Client: The target is an IS200-like transposase protein from the FCB group.

Target sequence: MPASFCHIAVHIIFSTKNRKTWLKKPLAEEMYAYLYGIIINLKGIPISIGGIEDHIHILCLAPKELSMVDFMVKLKANSSKWFREKTKLDFHWQDGYAAFSVSKSNIDDVKDYIEHQADHHHNITVEEEFNALLKKHWDPNKLREKQSV

Starting binder: GDLPEIEMGFSDDMDPLMVMLFALAFLMLAAEGVPIKEIRKMLNLTKKQYKKFLKMLKEQAKTSKFFKKMLKIIENYDPNDVEKARRKIIKLQQ

Predicted starting complex, target first:
């Protein structure tokens, strides 16, 4: 069953095909701006967009009228077409994505994480990314709200 | 309880980043006590795709101690002993 992301902030991650390092400054920031515009046109609300040379992090409120699958298809297709047309390079996104819901109390932390990504051109190991993401989306010491009783 | 909302787009040829993201999603749900069959469904994986995911994770584990640790937690996950799973996930961060 597809998950509903209506009125929910989501942290979305996807990469360039084969992790090719296409997204160097200033082209990376042009891609972020273009993605920002696509999200608005699809009736989403972008909060922060960043990444490193081979992958993208997006924090946004997802469009109310689209499934996550449809949102991602449109986002990826339009941005890759724009990149190819702008650069004349054979750019593609890797198939696949991850999207994690983000609580209101965690929005600022995820936003800060993405903004630090946008400021860095360092290679981040998979383990370092795992640790950062786990910390942002799971806290073993945090009390969780109950849904009902 | 409270279950995290996660949406994953599976690919038959995932790179190490995507394999890690699927493993992370699995571990977050396992930390909440979700049974293995339900985790697969929540990650929108068919049984065939789940087997492919495990194969990709095993391949990464051949050359990465980190992926080997994640694989071990996933293979040994017992939904009747959630605290053991949570402790092992915390140790990944150390």
């Amino acid at each position: 069953m597809p998950a509903s992301f209506c009125h929910i902030a989501v942290h979305i991650i996807f990469s360039t095909k084969n992790r090719k390092t296409w997204l160097k400054k200033p082209l990376a920031e042009e891609m972020y701006a273009y993605l920002y515009g696509i999200i608005i046109n699809l009736k989403g609300i972008p909060i922060s967009i960043g990444g490193i040379e081979d992958h993208i992090h997006i924090l946004c409120l997802a469009p109310k009228e689209l499934s996550m699958v449809d949102f991602m298809v449109k986002l990826k297709a339009n941005s890759s077409k724009w990149f190819r047309e702008k650069t004349k390079l054979d750019f593609h996104w890797q198939d696949g994505y991850a999207a994690f819901s983000v609580s209101k109390s965690n929005i600022d932390d995820v936003k800060d994480y993405i903004e630090h990504q946008a400021d860095h051109h360092h290679n981040i190991t998979v383990e370092e990314e795992f640790n950062a993401l786990l910390k942002k989306h799971w806290d073993p010491n945090k009390l969780r709200e109950k849904q009902s009783v | 309880g409270d279950l995290p909302e996660i949406e994953m787009g599976f690919s038959d040829d995932m790179d190490p980043l995507m394999v890690m993201l699927f493993a992370l999603a699995f571990l977050m749900l396992a930390a909440e006590g979700v049974p293995i069959k339900e985790i697969r469904k929540m990650l929108n994986l068919t049984k065939k795709q789940y087997k492919k995911f495990l194969k990709m994770l095993k391949e990464q584990a051949k050359t990465s101690k980190f992926f080997k640790k994640m694989l071990k937690i996933i293979e040994n996950y017992d939904p009747n002993d959630v605290e053991k799973a949570r402790r092992k996930i915390i140790k990944l961060q150390q």

Consultant: The structures, and whether each mutation strengthens, weakens or maintains binding, come from computation rather than measurement.

Client: What happens if the binder's Asp13 goes to Asn and Ile90 to Glu?

Consultant: This variant is predicted to impair binding, so the starting design remains the running best. In the binder's fifth helix, Ile90 rests against the target's Trp138 and Pro140, whereas Glu keeps only Trp138. A charge probably suits that nonpolar patch poorly. However, loop residue 13 also loses its backbone hydrogen bond to the target's Gln94, so either mutation could be responsible.

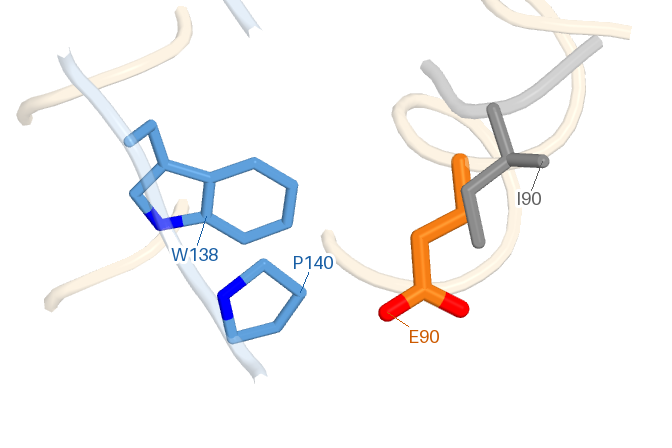
Ile90 to Glu beside Trp138 and Pro140, with the old side chain gray, the new one orange and the target's residues blue. Throughout, dashed lines are the polar contacts of just the one model drawn; the text goes by what most predictions agree on, which may be fewer bonds.

Client: How about Glu7 to Ile, Glu32 to Gln and Met70 to Tyr?

Consultant: Together they are expected to reduce affinity sharply. On the binder's strand, Ile7 keeps the backbone pairing but cannot make Glu's side-chain hydrogen bond to the target's Tyr97. Gln32, in the first helix, gives up a salt bridge to the target's Arg144. Tyr70, in the fourth, still lies against the target's Phe130 and adds a hydrogen bond to Asn131. Meanwhile, the binder's Arg86 and Ile90 lose contact with the target's Trp138, which may matter, though no single mutation can be blamed.

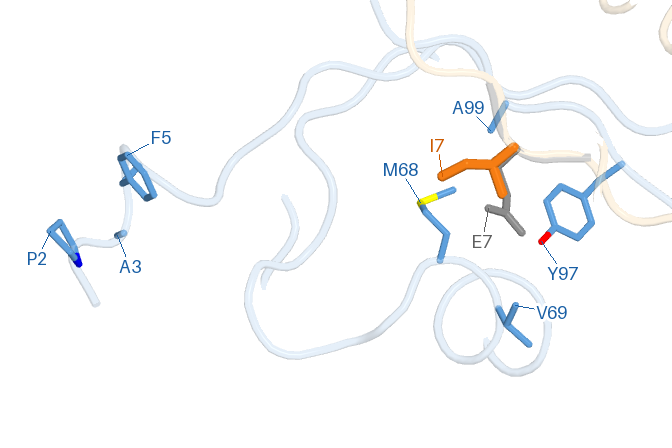
Glu7 to Ile near the target's Met68, Tyr97 and Ala99.

Client: And Asp2 to Leu, Leu24 to Tyr and Ile89 to Met?

Consultant: Predicted binding is greatly diminished. Leu24, in the binder's first helix, sits among the target's Phe100, Phe130, Leu133 and Leu134. Tyr retains those neighbors and hydrogen-bonds to the Leu133 backbone, but its rigid ring may crowd the site, since the binder's Leu27 comes away from Phe130. The other mutations also shed target contacts: Lys146 from position 2 and Leu134 from position 89.

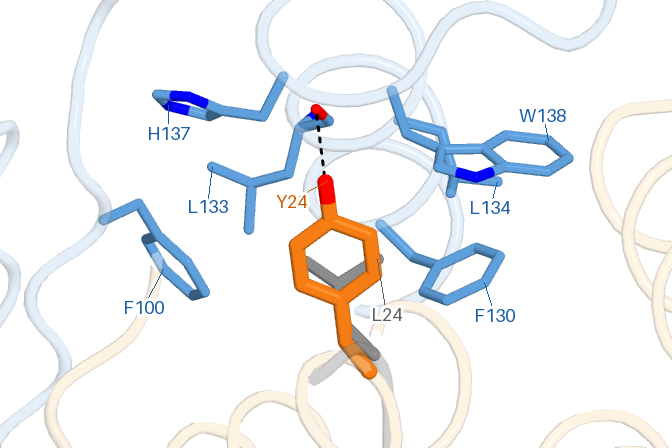
Leu24 to Tyr among the target's Phe100, Phe130, Leu133 and Leu134.

Client: What about Leu24 to Met with Lys55 to Asp?

Consultant: This pair is expected to enhance affinity, and the variant becomes the running best. Met24 touches the same hydrophobic target residues as Leu did, while the binder's Met28 now reaches the target's Leu134. A flexible, unbranched side chain may settle into this site more easily. Position 55, in the third helix, has no lasting target contact before or after, although its charge reversal could contribute indirectly.

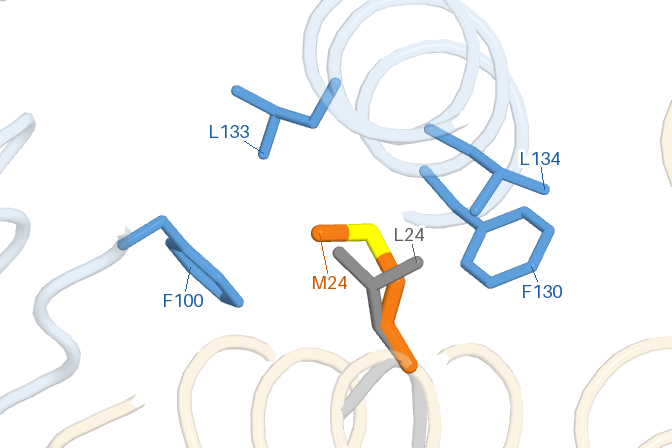
Leu24 to Met with the target's Phe100, Phe130, Leu133 and Leu134.

Client: Building on that, what do Glu5 to Tyr, Met28 to Phe and Glu32 to Trp do?

Consultant: They are predicted to diminish binding and are not kept. Tyr5, just before the binder's strand, preserves the backbone hydrogen bonds to the target's Ser101 and adds contact with Val10. But Phe28 touches only the target's Trp138, where Met reached Phe100, Leu134 and His137, suggesting that the ring fits less well. Position 32 has no stable target partner as either Glu or Trp here.

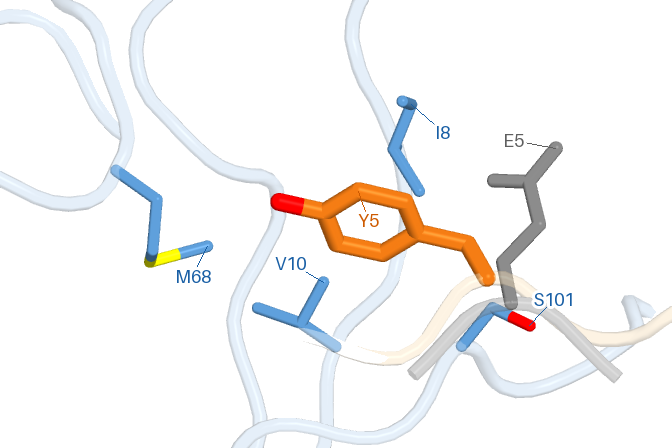
Glu5 to Tyr near the target's Ile8, Val10 and Ser101.

Client: Suppose Glu5 goes to Leu, Met20 to Val and Phe22 to His?

Consultant: Predicted affinity is essentially unchanged, and the running best stands. Leu5 keeps the hydrogen bonds to the target's Ser101, which use the binder's backbone and so need no particular side chain. In the first helix, the shorter Val20 holds on to the target's Val126 and Phe130 but loses Glu129, which the binder's Leu17 picks up. Residue 22 only grazes the target's Tyr97 either way.

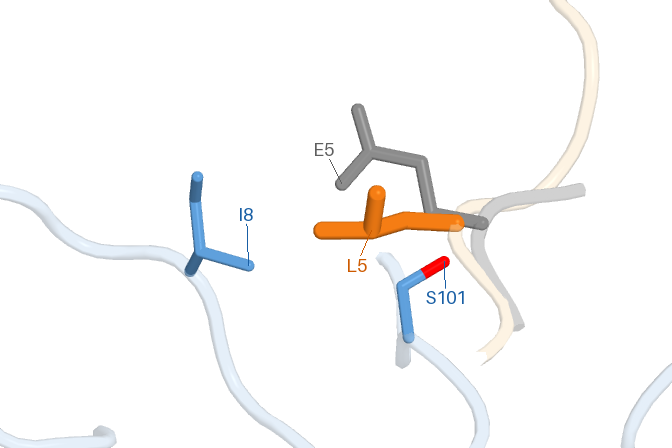
Glu5 to Leu beside the target's Ile8 and Ser101.

Client: What comes of Glu32 to Ala and Lys69 to Arg?

Consultant: The variant is expected to reduce affinity, so it is set aside. Arg69, in the binder's fourth helix, forms a salt bridge to the target's Glu127 that Lys lacked, and neither Glu32 nor Ala32 touches the target consistently. The contacts do not explain the decline, but they show that a new salt bridge is no guarantee of a better design.

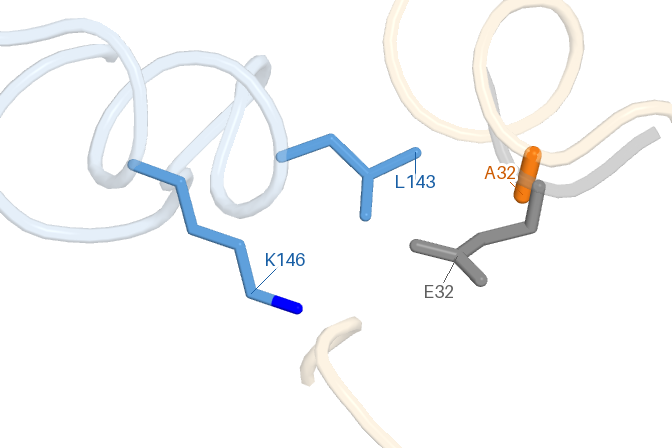
Glu32 to Ala, with the target's Leu143 and Lys146.

Client: And Glu7 to Met with Gln93 to Glu?

Consultant: These are predicted to leave binding about where it was, and neither is carried forward. Met7 keeps the backbone pairing with the target's Ala99 and the contact with Met68, while trading side-chain contact with Tyr97 for Ala99. Near the end of the binder's last helix, Glu93 leans on the target's Leu134 just as Gln did.

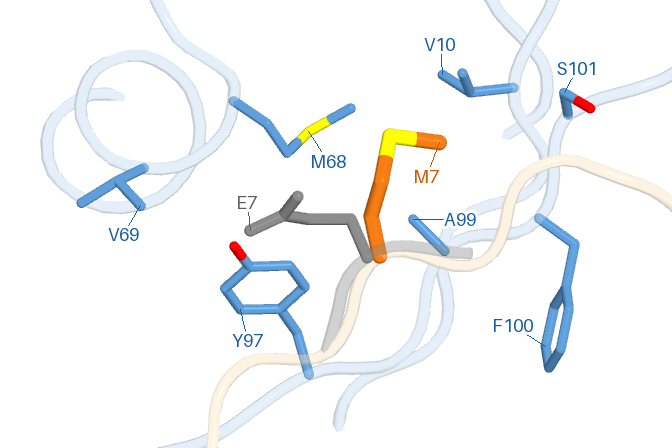
Glu7 to Met near the target's Met68, Tyr97 and Ala99.

Client: How does Asp2 to Glu with Glu7 to Ile fare?

Consultant: No appreciable change in affinity is expected, so the running best stays. Glu2 merely brushes the target's Lys146. Ile7 keeps the target's Met68 and the backbone bond to Ala99 but loses Tyr97. Since Ile7 is tolerated here, the large drop in the earlier variant containing it more likely involved Gln32 or Tyr70, although the background differs.

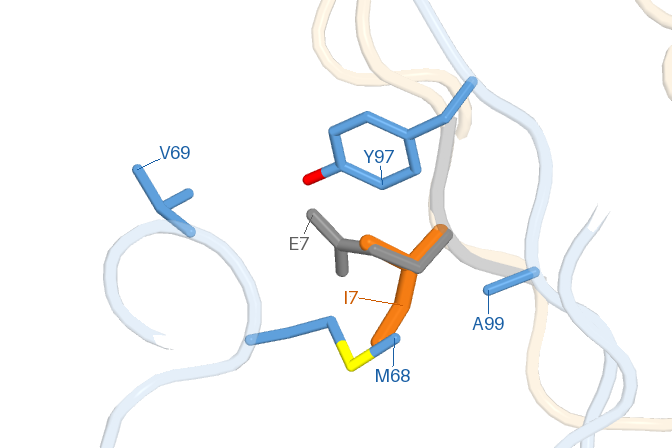
Glu7 to Ile alongside the target's Met68, Val69, Tyr97 and Ala99.

Client: What about Glu7 to Tyr and Gln93 to Ala?

Consultant: The combination is predicted to boost binding, making this the new running best. Tyr7 lies against the target's Met68 and Ala99 with the backbone pairing intact, and the binder's nearby Pro4 settles onto the target's Phe100 and Ser101. Ala93 largely withdraws from the target's Leu134. A broad ring may cover the surface better, but Met7 had the same partners without a gain, and Ala93 may share the credit.

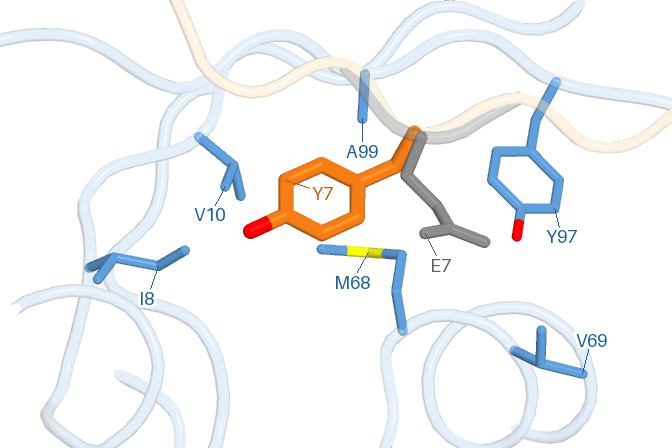
Glu7 to Tyr near the target's Val10, Met68, Tyr97 and Ala99.

Client: From there, what if Met8 goes to Trp, Gly9 to Tyr and Pro16 to Phe?

Consultant: Binding is predicted to be severely impaired, and the variant is dropped. All three rings add target contacts: Trp8 with Tyr97, Tyr9 with Gly96 and Tyr97, and Phe16, at the start of the first helix, with Arg19 and Val126. Yet the binder's Asp15 loses a salt bridge to the target's Arg19. So much bulk may strain the paired strands and adjoining loop.

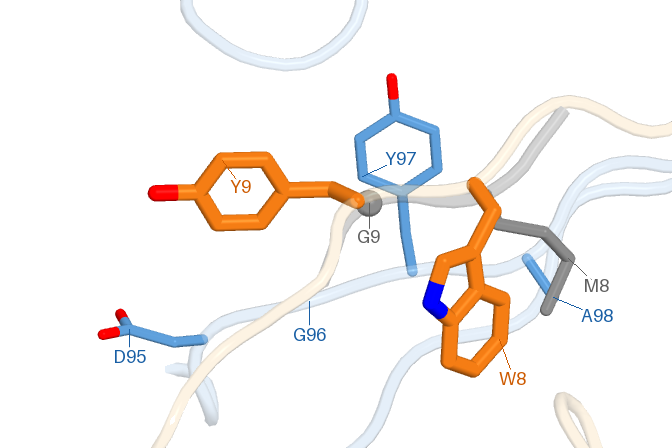
Gly9 to Tyr and Met8 to Trp along the target's Asp95, Gly96, Tyr97 and Ala98.

Client: And Asp15 to Asn, Ala31 to Gly and Lys72 to Glu?

Consultant: This set is predicted to improve binding and takes over as the running best. In the loop before the first helix, Asn15 keeps the hydrogen bond to the target's Ser15 and contact with Arg19, losing the salt bridge but reaching Gln94. Gly31 almost lets go of the target's Trp138, while the binder's Ile90 gains contact with it and Arg86 with Pro140. Removing the methyl group may let the last helix sit closer. Glu72 has no steady target contact, and the individual contributions are unresolved.

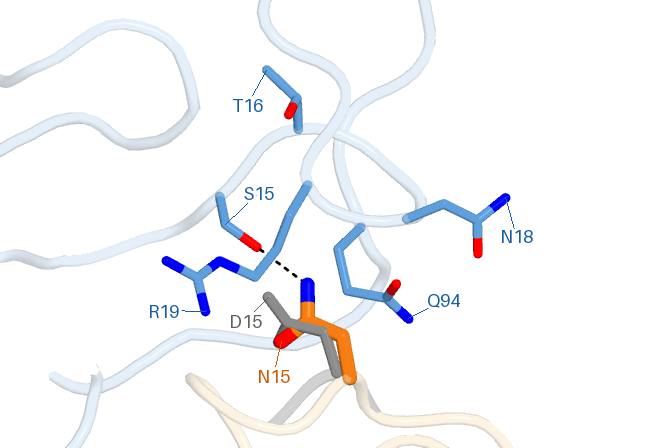
Asp15 to Asn among the target's Ser15, Arg19 and Gln94.

Client: On that design, what do Pro4 to Met and Ile90 to Thr do?

Consultant: Expected affinity is reduced, so both are discarded. Met4 loses the packing of Pro against the target's Phe100 and Ser101. The smaller, more polar Thr90 leaves the target's Pro140 and scarcely meets Trp138. As with Glu90, this suggests the patch prefers a hydrophobic partner, though neither mutation was tried alone.

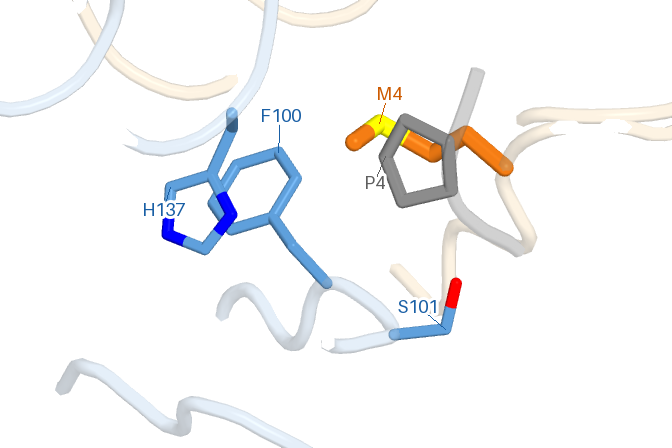
Pro4 to Met near the target's Phe100, Ser101 and His137.

Client: How about Leu27 to Phe and Phe66 to His?

Consultant: Binding is predicted to hold roughly steady, leaving the running best in place. Phe27 still meets the target's Phe130 from the first helix, and His66 still meets Glu127 and Phe130 from the fourth, so these positions seem to allow some variety. The binder's Pro4 loses its target contacts with no evident net cost.

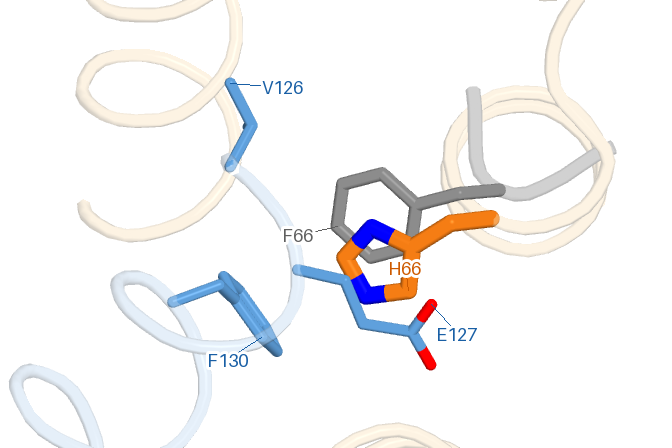
Phe66 to His beside the target's Val126, Glu127 and Phe130.

Client: What happens with Met28 to Asn and Arg86 to Ile?

Consultant: A large reduction in affinity is expected. Met28 spans the target's Phe100, Leu134, His137 and Trp138, but short, polar Asn keeps only Trp138, much as Phe did. This site plausibly needs a long, pliable, nonpolar chain. In the last helix, Ile86 also swaps the target's Pro140 for Trp138 and Leu143, which may add to the loss.

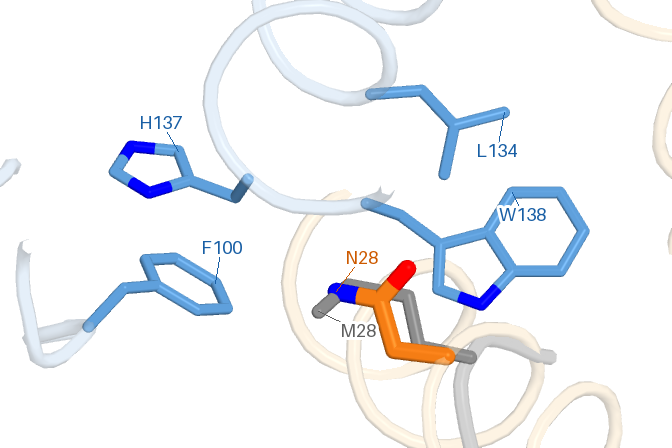
Met28 to Asn with the target's Phe100, Leu134, His137 and Trp138.

Client: And Asn15 to Ile with Arg86 to Asn?

Consultant: These are predicted to diminish binding substantially. Ile15 stays against the target's Arg19 and Gln94 but lacks the polar group with which Asp and Asn bond to Ser15. Asn86 moves from the target's Pro140 to Trp138, and the binder's Ile90 loses that tryptophan. Both replacements for Arg86 accompany large drops, hinting that its long side chain matters.

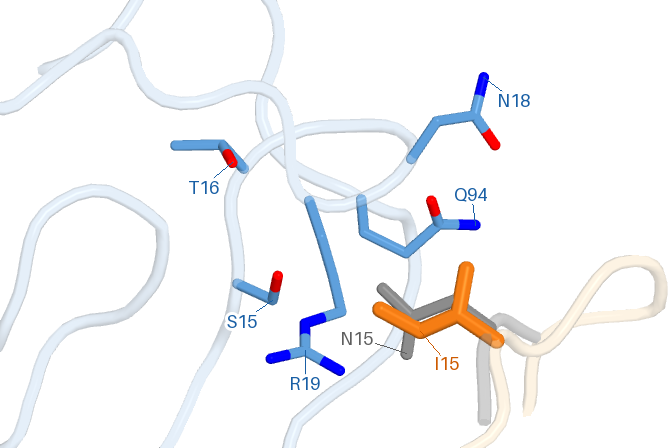
Asn15 to Ile near the target's Ser15, Arg19 and Gln94.

Client: What about Gly1 to Gln and Pro4 to Ser?

Consultant: The variant is predicted to impair binding and is not adopted. Gln1 loses a faint touch on the target's Leu143, and Ser4, like Met4, fails to rest on Phe100 and Ser101. Since those contacts vanished without cost in the Phe27 and His66 variant, proline's value may lie more in stiffening the binder's opening loop.

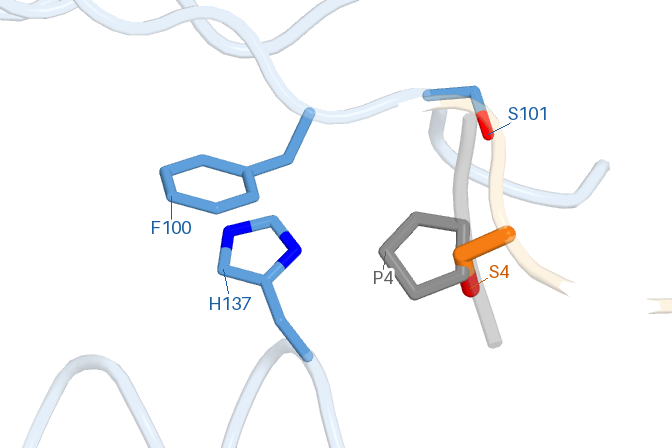
Pro4 to Ser near the target's Phe100, Ser101 and His137.

Client: Which design is best overall?

Consultant: The one carrying Glu7 to Tyr, Asp15 to Asn, Leu24 to Met, Ala31 to Gly, Lys55 to Asp, Lys72 to Glu and Gln93 to Ala. It is predicted to bind far better than the starting design, with a confidently modelled interface.

Its sequence is: GDLPEIYMGFSDDMNPLMVMLFAMAFLMLAGEGVPIKEIRKMLNLTKKQYKKFLDMLKEQAKTSKFFKKMLEIIENYDPNDVEKARRKIIKLAQ

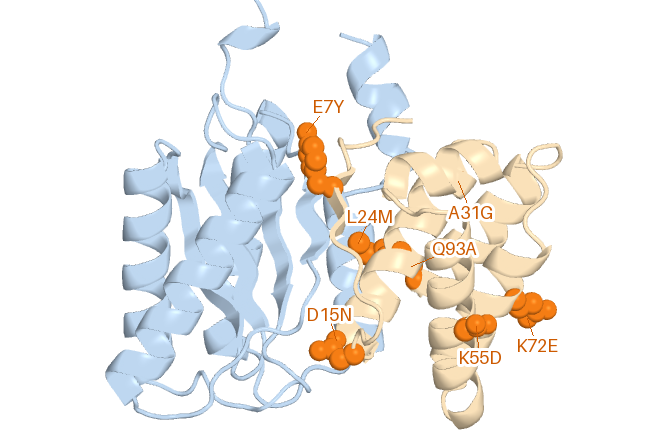
The whole final complex, with the target pale blue, the binder pale orange and side chains that differ from the start as orange spheres.

Client: So what does this target want from a binder?

Consultant: The predictions favor an extended segment, binder residues 5 to 9, whose backbone pairs with the target's Tyr97, Ala99 and Ser101. Pro at 4 and Tyr at 7 suit it, though 7 also tolerates Met or Ile. Position 15 appears to need a small polar side chain that can hydrogen-bond to the target's Ser15.

They also favor a hydrophobic helix face: binder Leu21 against the target's Ile13 and Ala98, and flexible Met at 24 and 28 against its Phe100, Leu134 and their neighbors. Binder positions 20, 27, 66, 70 and 92 surround the target's Phe130 with mostly nonpolar side chains. Arg86, Ile89 and Ile90 cover the target's Trp138 and Pro140, with a small residue at binder position 31 nearby.

With the caveat that every mutation came in company, the predictions argue against rings at 24 or 28, polar residues at 28 or 90, shortening Arg86, replacing Pro4, and crowding positions 8, 9 and 16 with aromatics together.